# Mutational analysis of a nanobody designed against a RelE/ParE family toxin

The target was a bacterial RelE/ParE family toxin from a type II toxin-antitoxin system.

Target sequence: MYELEWLPEAVEDLSRLDRPVAQRIFDKMRWLAENFEQVTPEPLRGEWRGVYKLRVGPYRVLYTVDRENRRITVHLVGHRRDVYRR

Starting nanobody, numbered sequentially along the chain: EVQLLESGGGEVQPGGSLRLSCAASGFISRNNPMSWYRQAPGKQREWVSTISYSGFALYAESVKGRFTISRDNAKNTLYLQMSSLRAEDTAVYYCATYERLKGSRFGGVEYYWGQGTLVTVKP

Here is the predicted structure of the unmutated complex.
């Protein structure tokens, strides 16, 4: 089971969303962390190499994985149109 | 220099309550989210809760419903109200904040940690 960590930027990102949307994103990430060994993560390419995305409607959750320590770290949450420009 | 100082730890019986405090000083953005982590003996440090400057709070599933994070922005102080404590809550509790390392595209982060405060829930 993977530990889930939320970095400051990601917490601020969620705080700016409507609460039902933020809750849905948080719940999906928790589910991902709980089930990560059974999930095929979706990697990003290019300058985002080493980062993965989780899709939640029009939003993207950008996270990294430390397989040695079994930790998932959420870096950013944003609309698919904006998040990659950050 | 950023300094974080935890207090309020101690021994309690199962089902008991404690309130932890963390006083922050030094230069940090006063708008930074602040977090609690904990580390039990022989285990890795685990995330407990984070609160944004505006009061938006997230909790680890293991503590949801039992712990309440809060902050006093005027005093630059973070709190953790713990209730319904269990033996598995025994740990050193750490206050933390972060900043993203400059020059990293997807970002490493630099953590700032307090010294920790011990919470022991007696069997």
């Amino acid at each position: 089971m993977y530990e889930l960590e939320w970095l400051p930027e990601a917490v601020e990102d969620l705080s700016r969303l409507d609460r039902p949307v933020a809750q849905r994103i948080f719940d999906k990430m928790r589910w991902l962390a709980e089930n990560f060994e059974q999930v095929t993560p979706e990697p990003l390419r290019g300058e985002w190499r080493g980062v993965y995305k989780l899709r939640v409607g029009p939003y993207r959750v950008l996270y990294t994985v430390d397989r040695e320590n079994r930790r998932i770290t959420v870096h950013l949450v944003g609309h698919r149109r904006d998040v990659y420009r950050r | 220099e950023v300094q974080l100082l935890e207090s309020g730890g101690g021994e309690v019986q199962p089902g008991g309550s404690l309130r932890l405090s963390c006083a922050a000083s030094g230069f940090i953005s006063r708008n930074n989210p602040m977090s609690w982590y904990r580390q039990a003996p022989g285990k890795q440090r685990e995330w407990v809760s984070t609160i944004s400057y505006s009061g938006f709070a997230l909790y680890a599933e293991s503590v949801k419903g039992r712990f309440t994070i809060s902050r006093d922005n005027a005093k630059n102080t973070l709190y953790l109200q713990m209730s319904s404590l269990r033996a598995e809550d025994t740990a050193v509790y750490y206050c933390a904040t972060y900043e993203r390392l400059k020059g990293s595209r997807f970002g490493g982060v630099e953590y700032y940690w307090g010294q920790g405060t011990l919470v022991t829930v007696k069997p």

All structures and outcomes described here were predicted by a structural model and have not been verified by experiment.

(1) The first candidate carried P33A+Y98R. Pro33, in CDR1, lay against target Pro8 and Glu12, and Tyr98, in CDR3, against target Leu7 and Pro8. The candidate ranked about level with the starting design, which remained the parent. Both replacements kept these contacts, and binder Ala33 and Tyr53 gained backbone hydrogen bonds to target Glu12. Either both mutations mattered little or their effects cancelled.

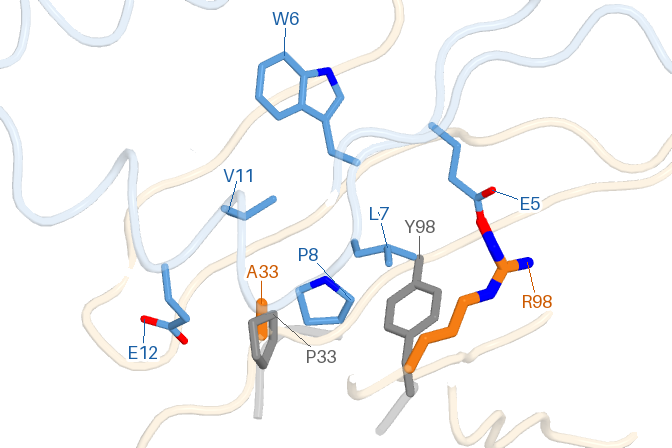
Y98R and P33A near target Leu7, Pro8 and Glu12, with old side chains in gray, new ones in orange and target residues in blue. Only one of the repeated predictions is pictured each time, with dashes for its possible hydrogen bonds; a bond that most other predictions lack is treated as absent in the text.

(2) In P33A+F106I, the same CDR1 mutation accompanied a change at CDR3 Phe106, which had touched target Trp48, Val51 and Thr64. Predicted affinity rose sharply, and this candidate became the parent. Ile106 contacted target Trp48, Val51 and His75, the backbone bonds to target Glu12 reappeared, and binder Ser52 settled against that glutamate. A better fit of the branched isoleucine to this largely hydrophobic patch was plausible, although neither mutation was tested alone.

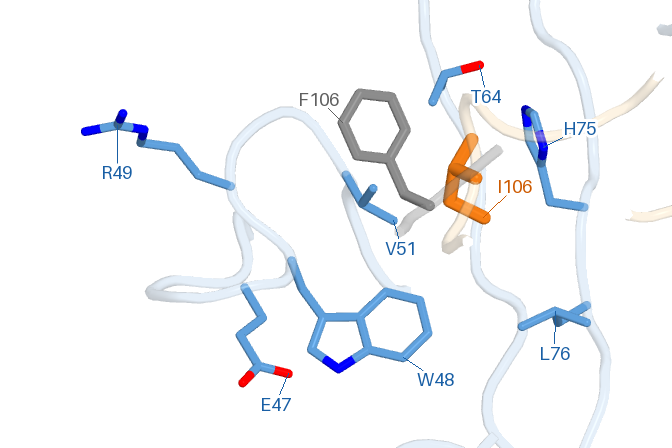
F106I among target Trp48, Val51, Thr64 and His75.

(3) Y53S+R105P replaced CDR2 Tyr53, bonded through its backbone to target Glu12, and CDR3 Arg105, which rested on target Glu47. The candidate came out ahead in the prediction, and both mutations were carried forward. Ser53 added a side-chain hydrogen bond to Glu12, while Pro105 kept the Glu47 contact. The short serine probably placed its hydroxyl well for the carboxylate, and proline may have stiffened the loop, but their contributions could not be separated.

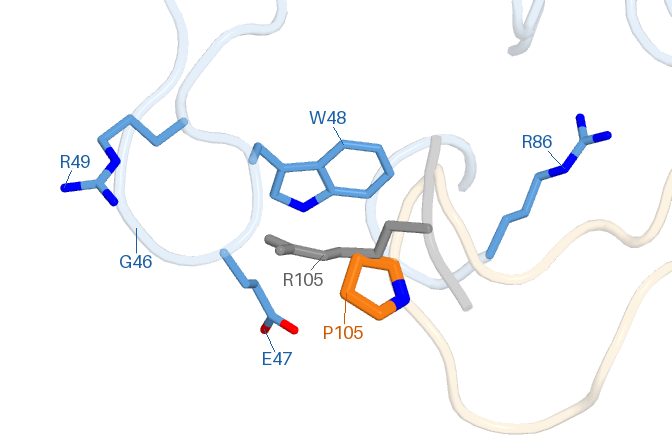
R105P beside target Glu47, Trp48 and Arg86.

(4) N32Y+G108A altered CDR1 Asn32, which only grazed target Glu12, and CDR3 Gly108, which had no persistent partner on the target. The calculation disfavored the pair. Neither new side chain engaged the target further, but nearby contacts rearranged: binder Tyr98 gained hydrogen bonds to target Glu9, while binder Phe56 left target Arg19. The cost may have arisen indirectly, through loop shape.

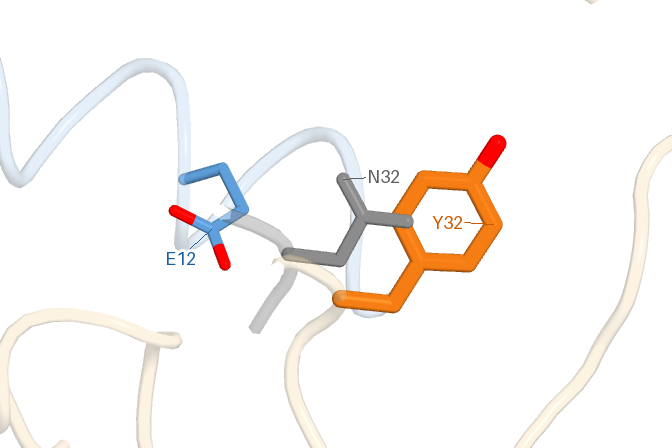
N32Y and target Glu12.

(5) N32Y+L101R combined the same mutation near target Glu12 with one at CDR3 Leu101, which made no lasting target contact. This candidate ranked lower than the parent. Tyr32 remained peripheral, Arg101 found no partner, and binder Ile106 lost contact with target Trp48. The shared tyrosine was a possible cause of both declines, though its contacts did not explain them.

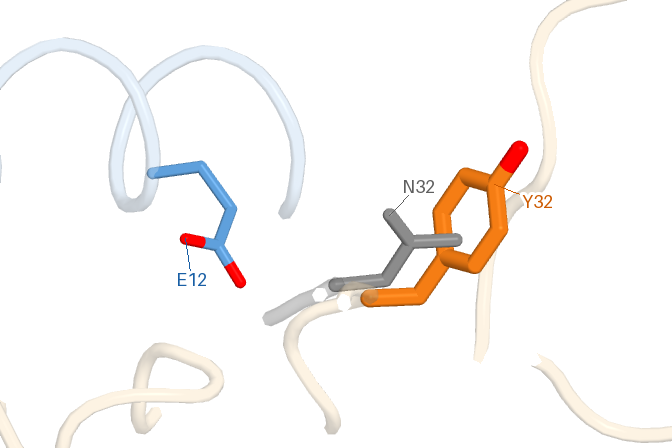
The N32Y site shown with target Glu12.

(6) S35Y+Y111F changed CDR1 Ser35, at the edge of target Pro8, and CDR3 Tyr111, which covered target Leu7 and Pro8. The modelled interaction became much weaker. Tyr35 reached target Trp6 and Pro8 and bonded to the Trp6 backbone, but Phe111 merely brushed target Glu5, and binder Ala33 lost its bond to target Glu12. Bulk at position 35, loss of the hydroxyl at 111, or both may have unsettled the existing contacts.

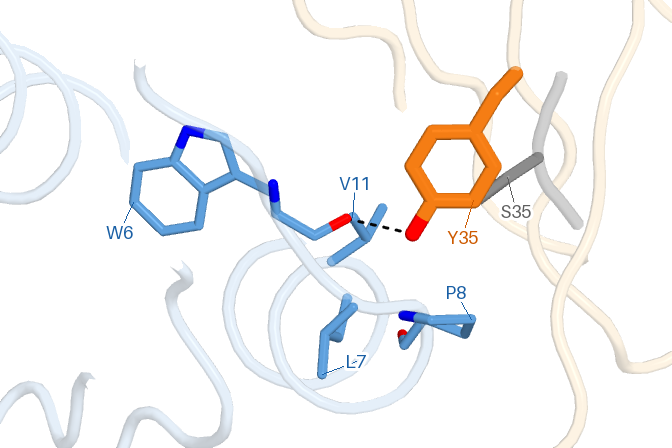
S35Y near target Trp6, Leu7 and Pro8.

(7) T97W+Y111W introduced two tryptophans into CDR3, replacing Thr97, which did not engage the target, and Tyr111, on target Leu7 and Pro8. Predicted affinity was essentially unchanged, and the parent was retained. Trp97 made no stable target contact, while Trp111 kept Leu7. Another large aromatic residue thus seemed tolerable at 111, although gains and losses elsewhere may have balanced out.

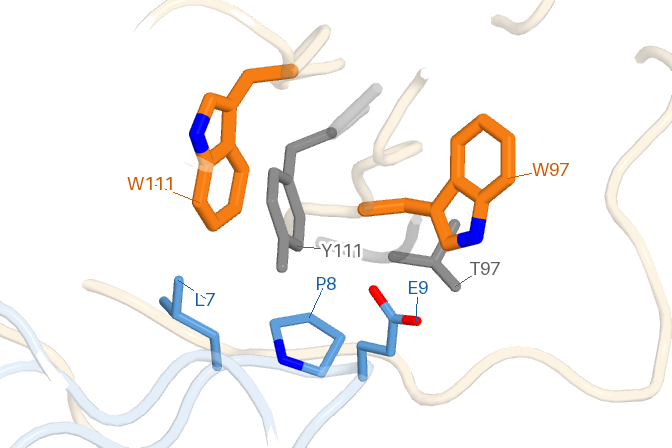
Y111W and T97W with target Leu7, Pro8 and Glu9.

(8) P105A+Y111I exchanged the proline lying on target Glu47 and the tyrosine lying on target Leu7 and Pro8. The candidate came out far behind in the prediction. Ala105 touched target Trp48 instead, and Ile111 had no sustained target contact. Isoleucine probably lacked the reach of the aromatic ring, and removing proline may also have loosened the loop.

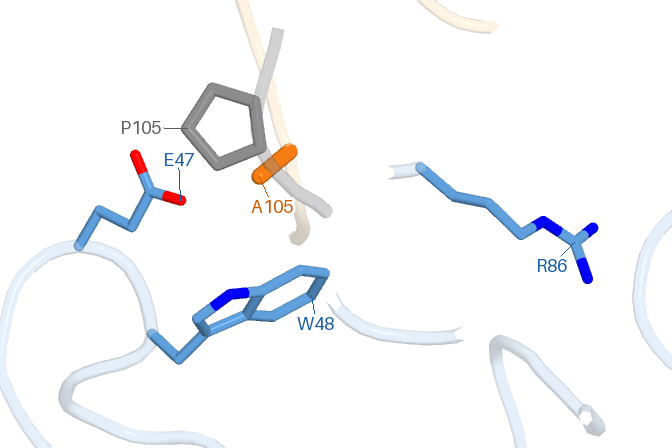
P105A near target Glu47, Trp48 and Arg86.

(9) S52V+I106S replaced CDR2 Ser52, next to target Glu12, and Ile106, seated against target Trp48, Val51 and His75. Predicted affinity fell steeply. Ser106 traded those contacts for target Gly50 and a hydrogen bond to the backbone of target Arg49. Val52 touched target Val11 and Glu12, but binder Ser53 lost its bonds to Glu12. Hydrophobic packing and a polar anchor both appeared to suffer.

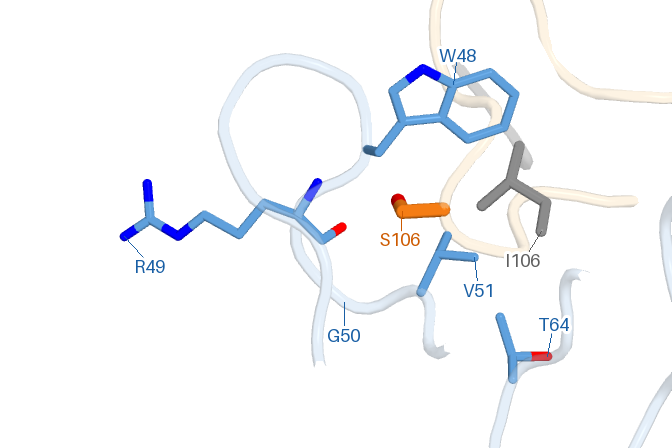
I106S near target Trp48, Arg49, Gly50 and Val51, with the old binder superimposed on the new pose.

(10) S104F+Y111K changed CDR3 Ser104, in marginal contact with target Arg86, and Tyr111, over target Leu7 and Pro8. The calculation favored the parent over this candidate. Lys111 formed a salt bridge with target Glu5, whereas Phe104 found no regular partner. A surface ion pair, which competes with water, may have been a poor exchange for ring packing, though the phenylalanine could also have contributed.

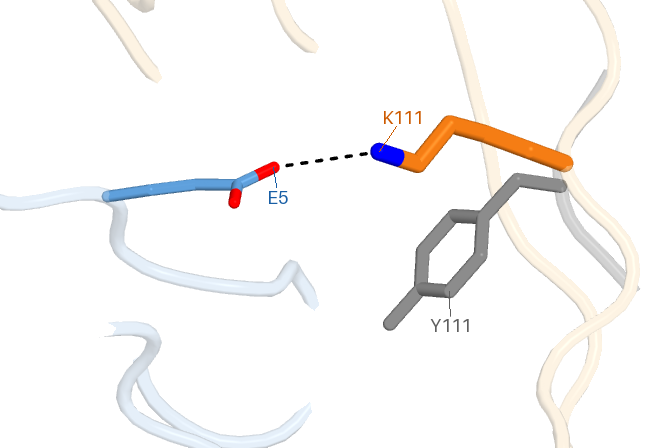
Y111K and target Glu5, with the old binder overlaid on the new pose.

(11) T50I+R100K altered CDR2 Thr50, which touched target Val11, and CDR3 Arg100, which formed a salt bridge with target Glu9 close to the like charge of target Arg86. The candidate ranked far lower. Lys100 preserved the bridge and Ile50 added target Trp6 and Pro8, but binder Ser52 and Tyr98 lost contact with target Glu12 and Glu9, respectively. Crowding at 50 or loss of arginine's broad guanidinium group could have been responsible.

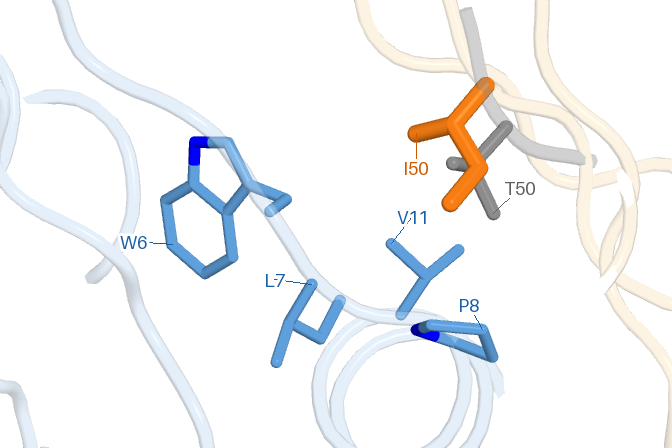
T50I beside target Trp6, Pro8 and Val11.

(12) F56Y+Y111V modified CDR2 Phe56, which lay across target Val11, Leu14, Ser15 and Arg19, together with Tyr111, on target Leu7 and Pro8. The modelled interaction weakened greatly. Tyr56 no longer touched Val11, and Val111 fell out of steady contact with the target. As with isoleucine, a short branched residue seemed unable to replace the ring at 111.

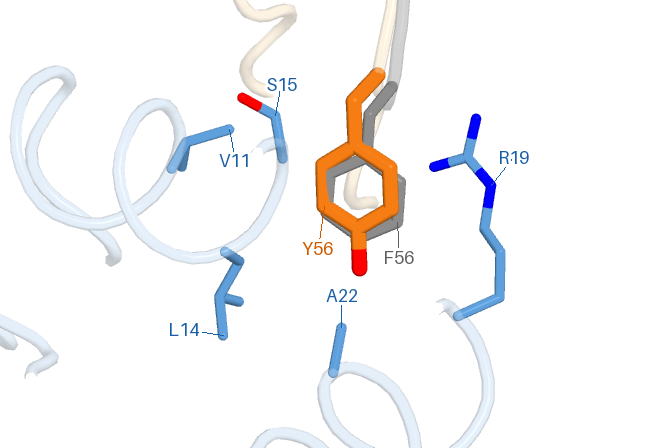
F56Y among target Val11, Leu14, Ser15 and Arg19.

(13) S53Y+R100S restored tyrosine in place of the serine bonded to target Glu12 and removed the arginine paired with target Glu9. The calculation strongly disfavored this combination. Tyr53 retained only the backbone bond, and Ser100 scarcely reached Glu9. The likely cause was the loss of side-chain partners for both acidic residues of this target helix.

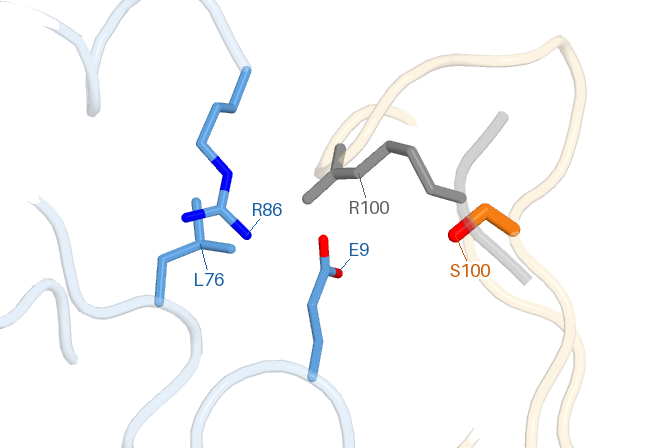
R100S with target Glu9, Leu76 and Arg86.

(14) F56Y+S104F recombined two earlier mutations, at the phenylalanine spanning target Val11, Leu14, Ser15 and Arg19 and the serine bordering target Arg86. Predicted affinity fell. Tyr56 again lacked the Val11 contact, and Phe104 again stayed unengaged. An added hydroxyl may have suited the partly nonpolar site at 56 poorly, while the milder decline than in candidate 12 suggested that Y111V had been costly there.

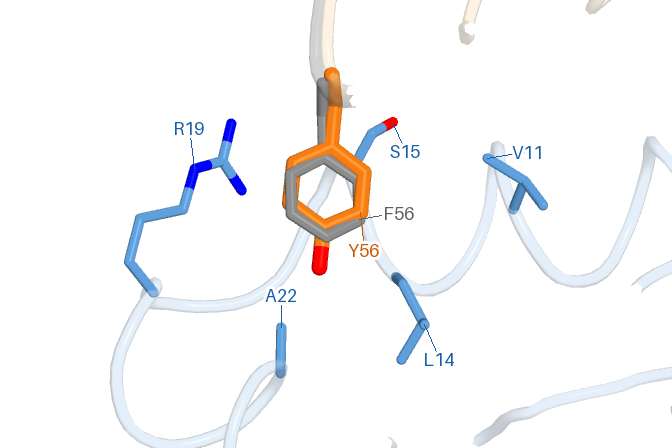
F56Y near target Val11, Leu14, Arg19 and Ala22.

(15) S53D+Y111K placed charges at Ser53, a hydrogen-bond donor to target Glu12, and Tyr111, which adjoined target Leu7 and Pro8. The candidate finished far behind the parent in the prediction. Lys111 again paired with target Glu5, but Asp53 kept only the backbone bond. The decline exceeded that of candidate 10, consistent with a penalty for setting one carboxylate beside another.

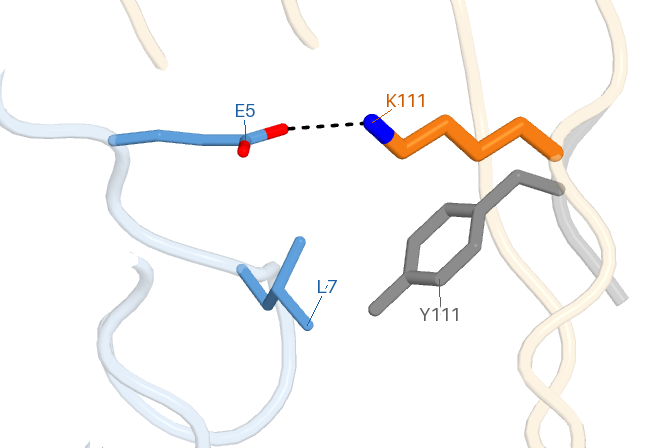
Y111K near target Glu5 and Leu7, with the old binder superimposed on the new pose.

(16) N32Y+A33V enlarged adjacent CDR1 residues: Asn32, which skimmed target Glu12, and Ala33, which touched target Pro8 and bonded to Glu12 through its backbone. Predicted affinity dropped markedly. Tyr32 made no consistent contact, and Val33 touched both target residues without forming the bond. Since the original proline had also lacked it, a small residue with a free backbone amide seemed best suited to position 33.

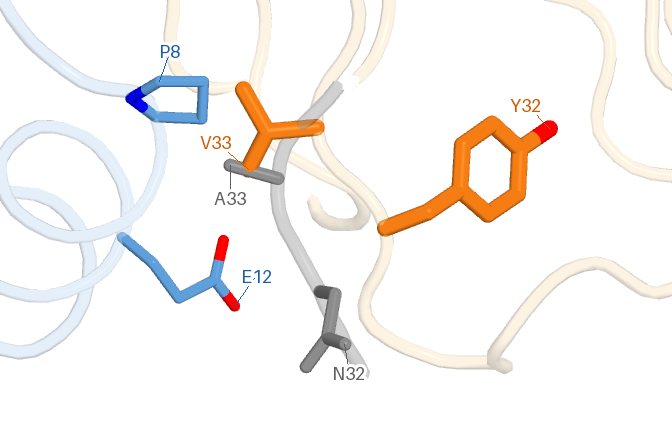
A33V and N32Y beside target Pro8 and Glu12.

(17) S35M+T50L put larger nonpolar residues in place of Ser35, barely within reach of target Pro8, and Thr50, against target Val11. The pair ranked much lower than the parent. Met35 contacted Pro8 and Leu50 added target Trp6, yet binder Tyr111 lost Pro8 and binder Ser52 lost target Glu12. The added volume may have displaced more useful neighboring contacts.

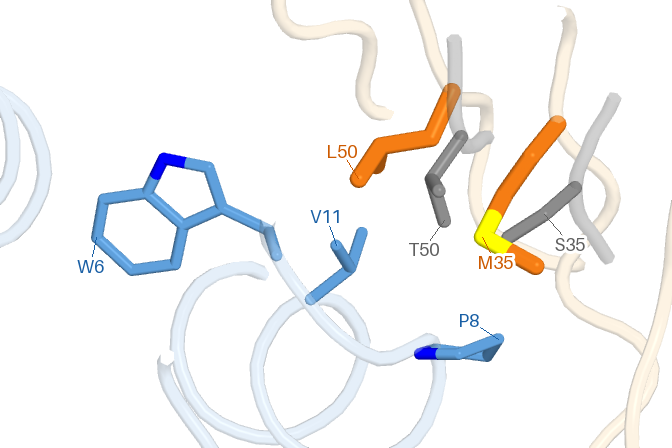
T50L and S35M with target Trp6, Pro8 and Val11.

(18) T50F+V109Q changed Thr50, on target Val11, and CDR3 Val109, in glancing contact with target Glu9. The modelled interaction grew weaker. Phe50 reached target Trp6, Val11, Leu14 and Phe26, and Gln109 touched target Leu7 and bonded to target His75. However, the binder shifted, and its framework residues Tyr37 and Gln44 lost hydrogen bonds to target Glu5 and Asn69. Accommodating the ring may have required this movement.

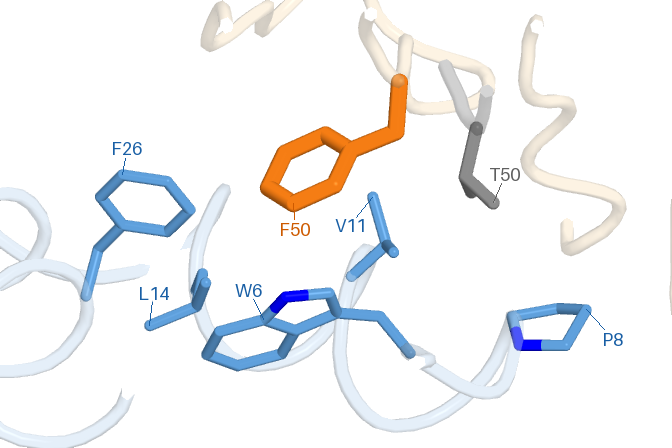
T50F among target Trp6, Val11, Leu14 and Phe26.

The best design overall was candidate 3, which carried P33A+Y53S+R105P+F106I, ranked far higher than the starting nanobody and had a confidently predicted interface.

Final sequence: EVQLLESGGGEVQPGGSLRLSCAASGFISRNNAMSWYRQAPGKQREWVSTISSSGFALYAESVKGRFTISRDNAKNTLYLQMSSLRAEDTAVYYCATYERLKGSPIGGVEYYWGQGTLVTVKP

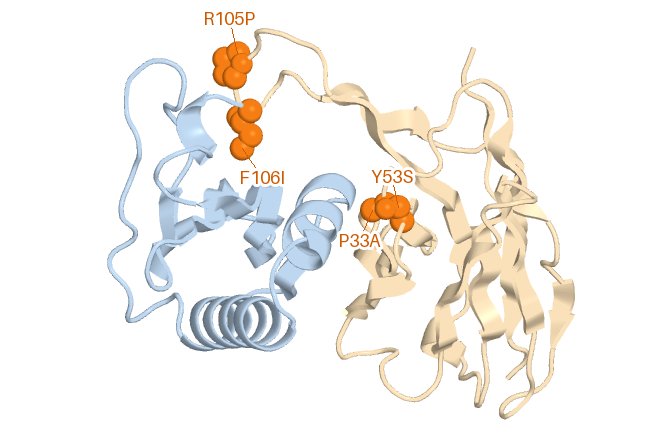
The whole final complex, with the target in pale blue, the binder in pale orange and the side chains changed from the start as orange spheres.

Taken together, the predictions favored a binder that supplied polar partners to target Glu9 and Glu12. Binder Arg100 paired with the former, while the small residues Ala33, Ser52 and Ser53 gathered around the latter, with hydrogen bonds from two backbone groups and the Ser53 hydroxyl. Hydrophobic contacts flanked these bonds: a branched aliphatic residue at binder position 106 against target Trp48 and Val51, phenylalanine at 56 against target Val11 and Leu14, and tyrosine, or possibly tryptophan, at 111 against target Leu7. Binder Tyr98 covered target Pro8 and Glu9, and binder Pro105 met target Glu47. The framework also took part, with Tyr37, Gln44, Trp47 and Glu61 engaging target Glu5, Asn69, Trp6 and Arg30, respectively, although these positions were never varied.

The calculation disfavored candidates with larger residues at binder positions 32, 35, 50 or 104, valine at 33 or 52, aspartate at 53, tyrosine at 56, lysine or serine at 100, serine at 106, or a nonaromatic residue at 111. Because mutations were always made in pairs, these preferences remained inferences. More generally, the predictions favored keeping side chains compact where the binder approached target Pro8, Val11 and Glu12, since the contacts gained by adding bulk there repeatedly came with losses elsewhere.